Mutating a minibinder against a bacterial gamma carbonic anhydrase family protein

Target sequence: MTLEERLERFLGKEPQIAPSAYVALGATIVGDVFLGPNSSVWPGSILRADINTIRIGESTNIQDGSILHLADDCPTVLGDFVTVGHAAVVHACTVEDEVLIGMHATILDGAVIGKGSTIGAHTLVKAGMRVPPGSLVLGVPGRVVRQVTEEEMCANRVLAEKYVSVAAAHRTRFSSFESD

Starting binder sequence: MSLFEVYQRLMEKPEPSAEDYAALYAAYLKMADGNREKAEEYLRAYLENFYDEEEVERYLAEVREAVAEGRYSFN

Here is the predicted structure of the unmutated complex.
Amino acid sequence: MTLEERLERFLGKEPQIAPSAYVALGATIVGDVFLGPNSSVWPGSILRADINTIRIGESTNIQDGSILHLADDCPTVLGDFVTVGHAAVVHACTVEDEVLIGMHATILDGAVIGKGSTIGAHTLVKAGMRVPPGSLVLGVPGRVVRQVTEEEMCANRVLAEKYVSVAAAHRTRFSSFESD
Amino acid sequence: MSLFEVYQRLMEKPEPSAEDYAALYAAYLKMADGNREKAEEYLRAYLENFYDEEEVERYLAEVREAVAEGRYSFN
């Protein structure tokens, strides 16, 4: 596939945003992006699917200033109940359900983050790194330093659910401004 | 047995057996909704934290045999 064919196929597509998803003012969503039910994208975030796809599962939140992009051969796919902390970079990788990506973390091409894992703040997950389910990853370069406890994994799910409620409150507050 | 119970039991053993890792595989298999390829990918990723490539392949082969024979620890 040539670059021109990629741009026609992906940049030329309208984002598919579930009716219950929340997209804040100041977020940028371009091209072949799918946002699942009750997902949310917060101010300053950039989801740019101009040469491949971005898929965001249900109840997943992309917090303020985060950047999602991809590669020719590697889309960006986030599962359900994922939290992407403020100013994170999530590039051409797979993030499974109930993962917490700490603020300012960077996830590189071909990485796979197993279900329920926590990526610490400022952590660099190198290209191709495979993180088993329920792992805590810290550092530059990131390493699995231990497995998360059941309580920690549960907290990841609770945080994502909290963002569904927070997003609903934002929709209610700002929907009255739109009706004007 | 939950994945967290298996992880806890594995941490208590200085030298886990193939049957111990077969129990981990079974927990991963449940998490992967029966997808055997995915469950083996999870087990490989886990073993890579502790062992070199040759040892990882040996353990994977032993775990496949244990699973085929129904041999699991922690039951």

All structures and outcomes here are predicted by a model; none is measured in the laboratory.

1. How does A45W+Y59L compare with the starting binder, the first incumbent? Prediction: Computed binding goes up, and both mutations are kept. On binder helix 3, A45 touches target R130 and P132; the much larger tryptophan also reaches V112 and V131. Binder position 59 has no lasting target contact before or after. The broader nonpolar contact at 45 is a plausible explanation, though neither mutation is tested alone.

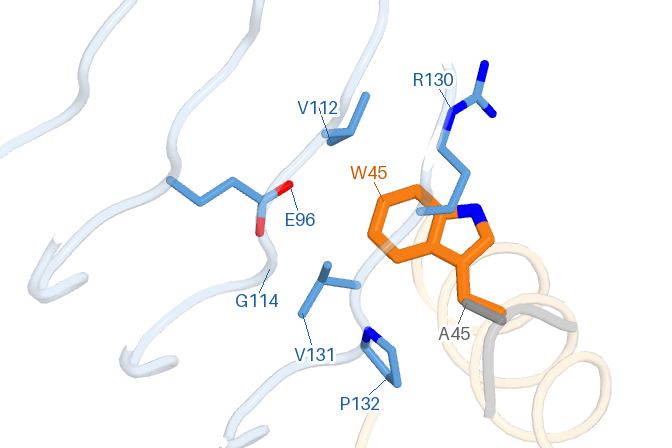
A45W beside target V112, R130, V131 and P132, with the old side chain gray, the new one orange and target residues blue. These views use one predicted model apiece and draw its polar contacts as dashes; the text follows the consensus of the predictions, so the two can differ.

2. What does F4Y+Y7K do? Prediction: The design is far inferior by the score and is dropped. In the incumbent's helix 1, F4 rests against target T149, E150 and M153, while Y7 meets target Q147 and hydrogen-bonds to the P133 backbone. The model cannot place the mutant reliably, so its contacts are unknown. Either the added hydroxyl or the exchange of a ring for a flexible, charged chain could be responsible.

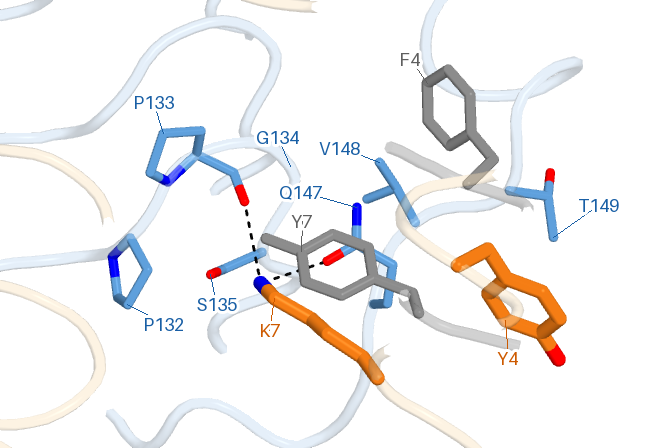
F4Y+Y7K with target P133, G134, Q147 and T149.

3. How does M31F+Y51E fare? Prediction: It is superior by the score and becomes the incumbent. On binder helix 2, F31 keeps methionine's contacts with target K115 and P133 and adds M153, suggesting that a flat ring fits this patch well. Binder loop position 51 forms no regular contact either way. Elsewhere, binder N49 gains a hydrogen bond to the target R130 backbone, and binder F50 meets target V144.

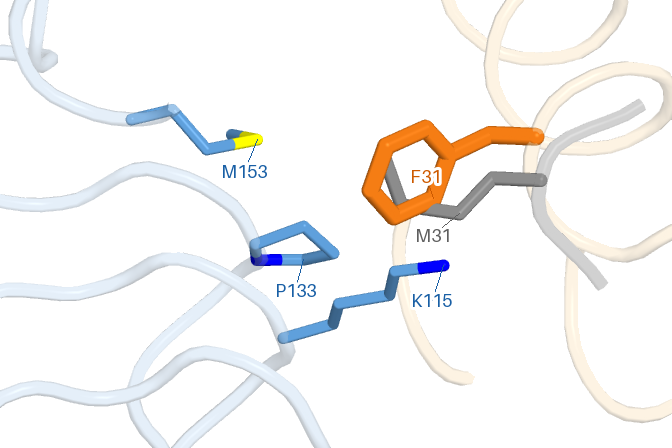
M31F beside target K115, P133 and M153.

4. Which way does F31I+N49H move computed binding? Prediction: It goes down, so the incumbent stays. The shorter, branched I31 retains target K115 but loses P133 and M153. Binder H49 preserves the backbone bond to target R130 and the V144 contact, adding P132. Binder L3, Y7 and W45 gain contacts, but F4 loses target M153 and F50 loses target V144. Poorer packing around position 31 may outweigh the gains.

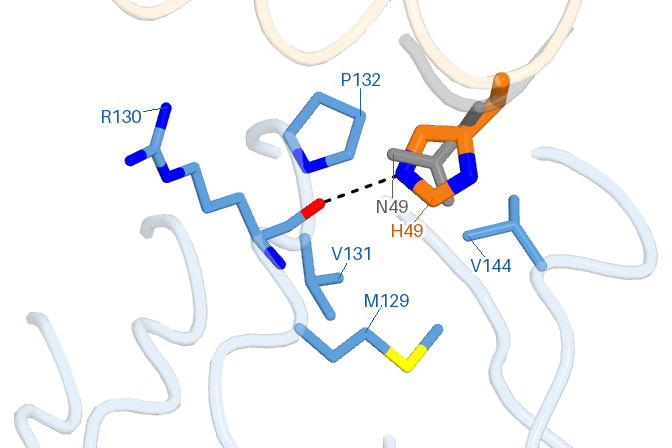
N49H with target R130, P132 and V144.

5. What follows from Y7S+N49Y? Prediction: By the model, this design is far less likely to bind, and it is discarded. No dependable bound arrangement emerges. Serine is probably too short to reproduce binder Y7's bond to the target P133 backbone, while a bulky tyrosine at 49 may disturb the bond to target R130.

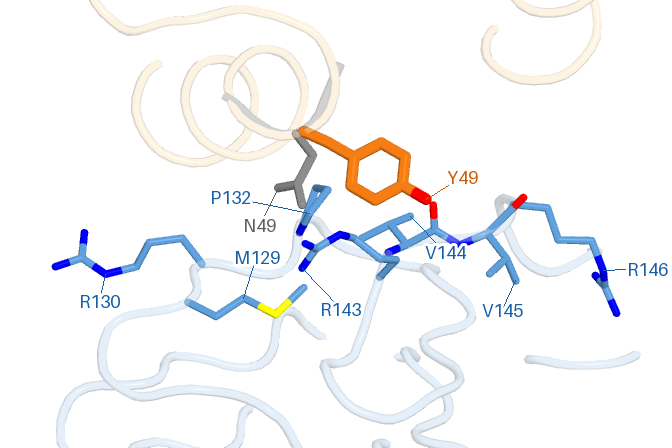
N49Y laid onto the earlier design's pose, near target R130, P132 and V144.

6. How does E15R+E53P compare? Prediction: The model finds it more likely to bind, and both mutations carry forward. Neither binder position, 15 in a loop or 53 in helix 4, touches the target consistently before or after, so contacts do not explain the gain. Reduced negative charge, or proline stiffening the backbone, is only a possibility.

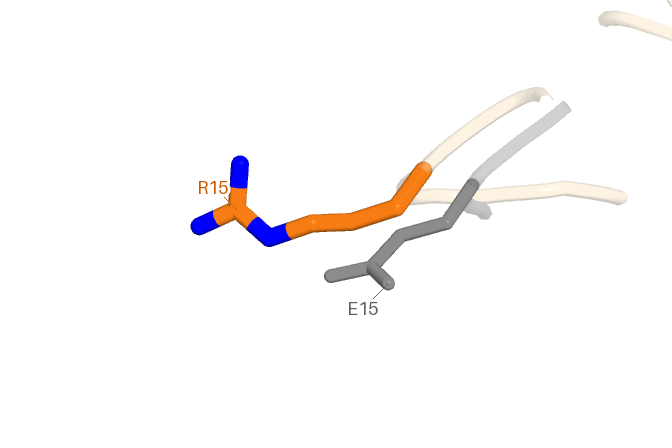
E15R, with no target residue close enough to be drawn.

7. What is the effect of Y28F+F31A? Prediction: Computed binding falls sharply, and the pair is rejected. Binder position 28 still lies against target P133 without its hydroxyl. Alanine at 31, however, gives up target K115, P133 and M153, which makes the missing ring the likelier cause.

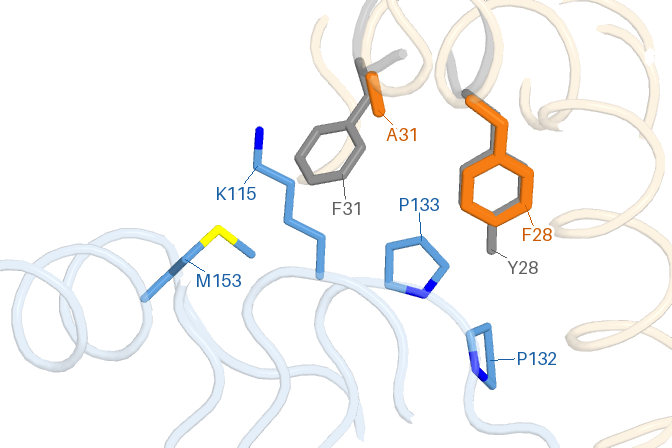
Y28F+F31A with target K115, P132, P133 and M153.

8. Where does F31W+F50L stand against the incumbent? Prediction: It is inferior by the score and is not kept. Binder W31 touches target K115, P133 and M153 just as phenylalanine does, so its extra bulk brings no new partner. Binder L50 loses the contact with target V144. That loss, a less comfortable fit at 31, or both may account for the decline.

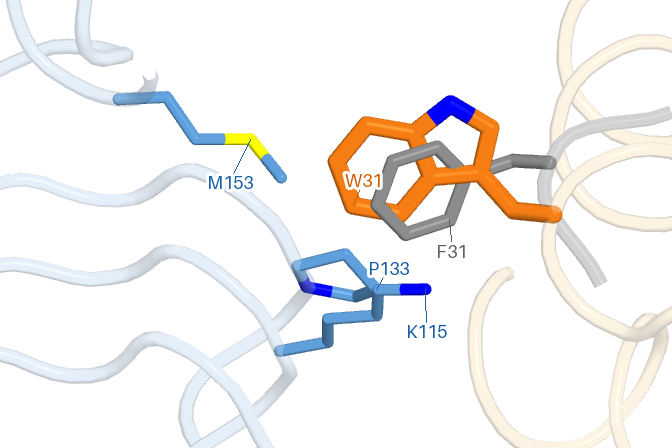
F31W beside target K115, P133 and M153.

9. What happens with Y7L+Y42D? Prediction: Binding becomes much less likely by the model, and the incumbent holds. Its Y7 hydrogen-bonds to target Q147 as well as the P133 backbone, while its Y42 bonds to target E96 and lies against E96 and P133. The mutant has no trustworthy placement. Leucine's side chain cannot form hydrogen bonds, and aspartate might be repelled by target E96.

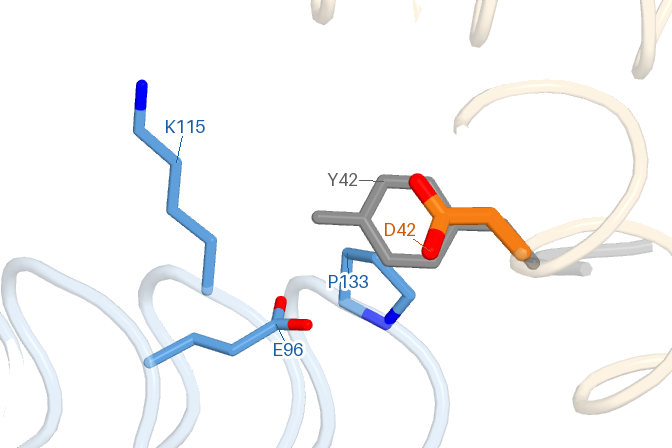
Y42D with target E96, K115 and P133.

10. How does the model judge Y28E+Y46V? Prediction: The design is far inferior by the score and is set aside. In the incumbent, Y28 covers target P133 and Y46 covers target P132. Aromatic faces generally pair well with proline rings, and a charged glutamate and a small valine would be poor substitutes. This remains an inference, because the mutant's position on the target is uncertain.

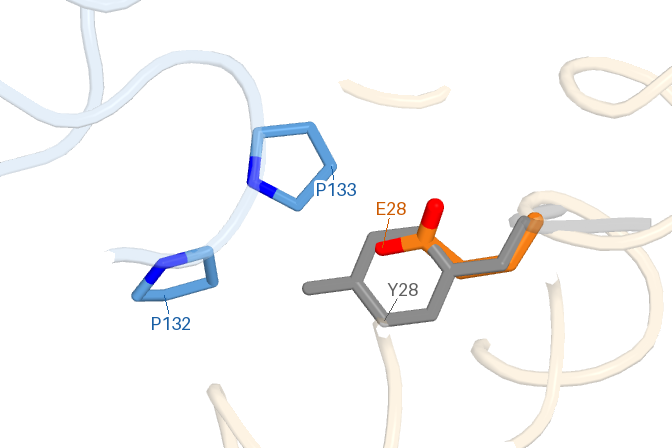
Y28E laid onto the earlier design's pose, beside target P132 and P133.

11. What comes of F4Y+Y46E? Prediction: There is a large drop in computed binding, and neither mutation is retained. The model settles on no convincing complex. Glutamate removes the binder ring lying on target P132, and tyrosine adds a polar group where F4 meets target T149, E150 and M153. F4Y also appears in design 2, but both times its partner mutation could explain the loss.

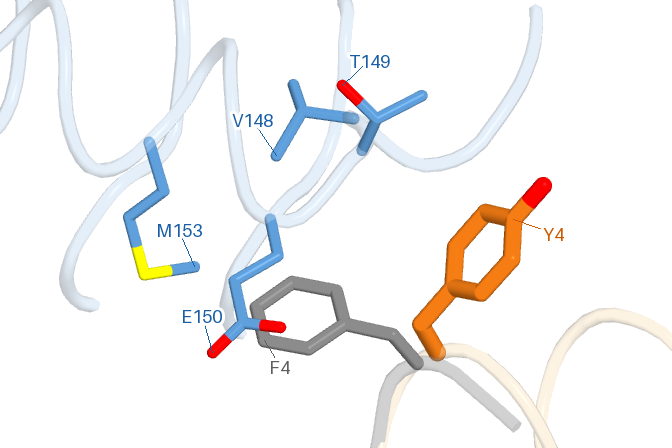
F4Y laid onto the earlier design's pose, near target T149, E150 and M153.

12. How does F31A+Y46L perform? Prediction: By the score it is far inferior, leaving the incumbent in place. Binder L46 keeps tyrosine's contact with target P132, whereas A31 again loses target K115, P133 and M153. The parallel with design 7 points toward the space left at 31, although leucine may carry its own cost.

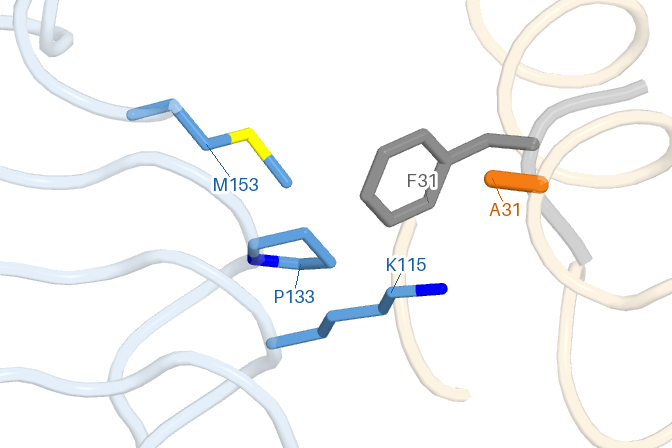
F31A with target K115, P133 and M153.

13. What does Y28W+F31V do to computed binding? Prediction: It declines steeply, and the design is dropped. Both original binder residues touch target P133; one now grows while the other becomes short and branched. Crowding at 28 or a gap at 31 is conceivable, but there is no reliable complex in which to check.

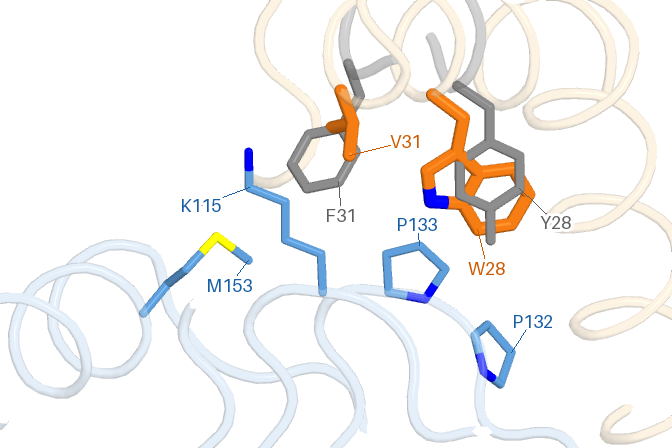
Y28W+F31V near target K115, P132, P133 and M153.

14. How does W45Y+E48A turn out? Prediction: The model considers it much less likely to bind, so it goes no further. Binder Y45 keeps target V112, R130 and P132 but lacks the E96 contact that W45 makes in the incumbent. Binder A48 loses a glancing touch on target R130. The bond from binder N49 to target R130 and the contact of binder F50 with target V144 also vanish, suggesting that helix 3 sits less snugly.

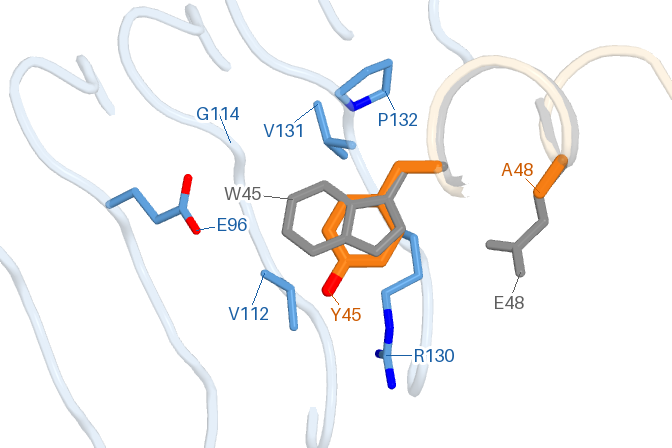
W45Y+E48A with target E96, V112, R130 and P132.

15. What is the outcome of F31M+N49D? Prediction: Computed binding goes far down, and the incumbent remains. The mutant cannot be positioned with confidence. Methionine restores the starting residue, which does not reach target M153 in the starting complex. Aspartate, unlike asparagine, normally cannot donate a side-chain hydrogen bond, so the link to the target R130 backbone may suffer too.

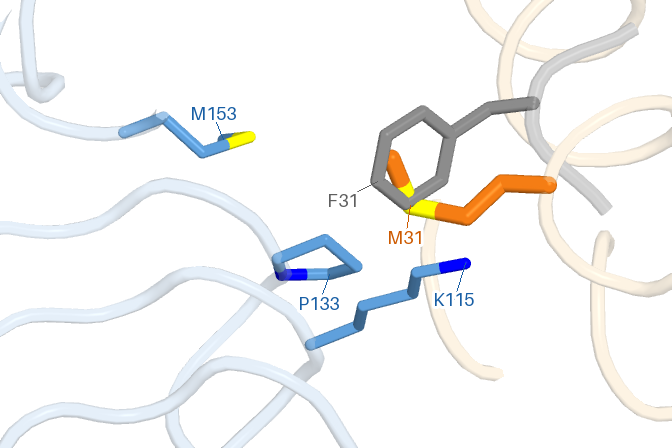
F31M beside target K115, P133 and M153.

16. How does Y7A+E48D compare? Prediction: It is inferior by the score, by a wide margin, and is rejected. Binder A7 still touches target Q147 but loses the hydrogen bonds to Q147 and the P133 backbone. The shorter D48 gives up only a marginal contact with target R130, so the lost tyrosine seems the likelier cause.

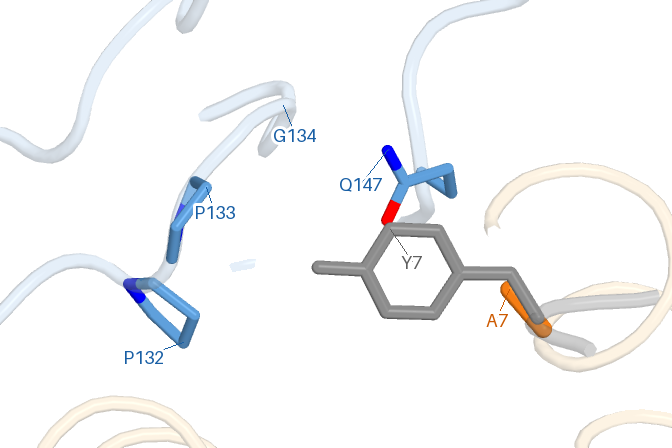
Y7A with target P132, P133, G134 and Q147.

17. What results from Y7W+F31W? Prediction: This design is far less likely to bind, by the model, and is not adopted. Binder W7 spreads over target P133, G134, Q147 and M153 but lacks tyrosine's hydrogen bonds. Binder W31 keeps the same partners as F31, while Y42 stops packing against target E96. The milder decline in design 8, which shares F31W, suggests that wider contact at 7 does not make up for those bonds.

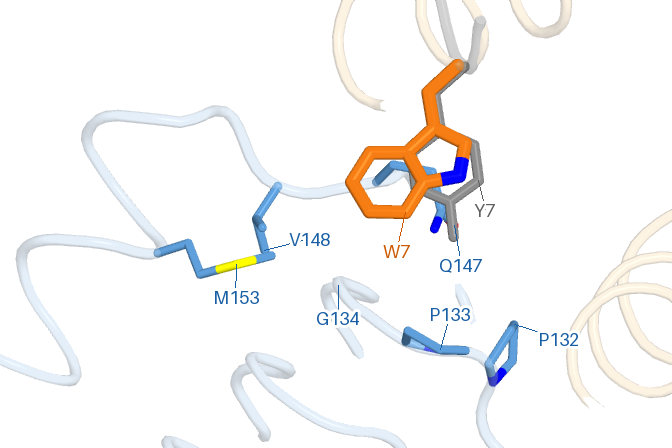
Y7W beside target P133, G134, Q147 and M153.

The best overall is design 6, which carries E15R+M31F+A45W+Y51E+E53P+Y59L and is far superior to the start by the score. Its interface is predicted with confidence.

Final binder sequence: MSLFEVYQRLMEKPRPSAEDYAALYAAYLKFADGNREKAEEYLRWYLENFEDPEEVERLLAEVREAVAEGRYSFN

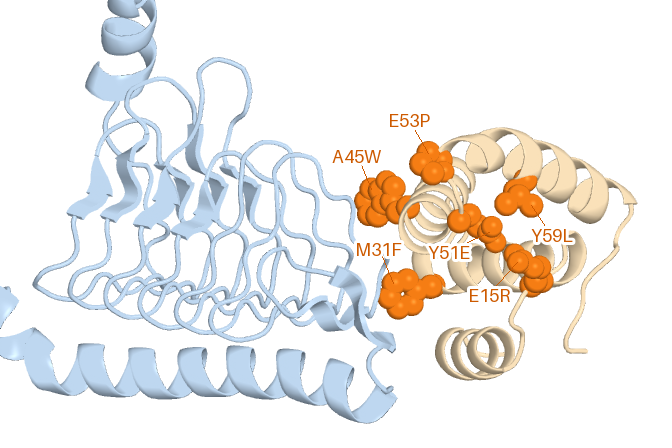
The whole final complex, with the target pale blue, the binder pale orange and side chains that differ from the start as orange spheres.

For this target, the predictions favor aromatic side chains around its P132 and P133. Binder Y28, F31 and Y42 surround target P133, while binder W45 and Y46 cover target P132. Shape appears to matter: the best designs have phenylalanine at 31, spanning target K115, P133 and M153, and tryptophan at 45, extending to target E96, V112 and R130. Binder F4 adds packing against target T149, E150 and M153, and binder F50 against target V144.

The predictions also favor specific polar partners: tyrosine at 7 for target Q147 and the P133 backbone, asparagine at 49 for the target R130 backbone, and tyrosine at 42 for target E96. Binder K38 forms a salt bridge with that same glutamate, though it is never varied.

They argue against replacing Y7, shrinking or enlarging F31, shrinking W45, adding a hydroxyl to F4, or placing acidic residues at binder positions 28, 42, 46 and 49. Because every mutation is tried as part of a pair, these preferences for individual positions remain inferences.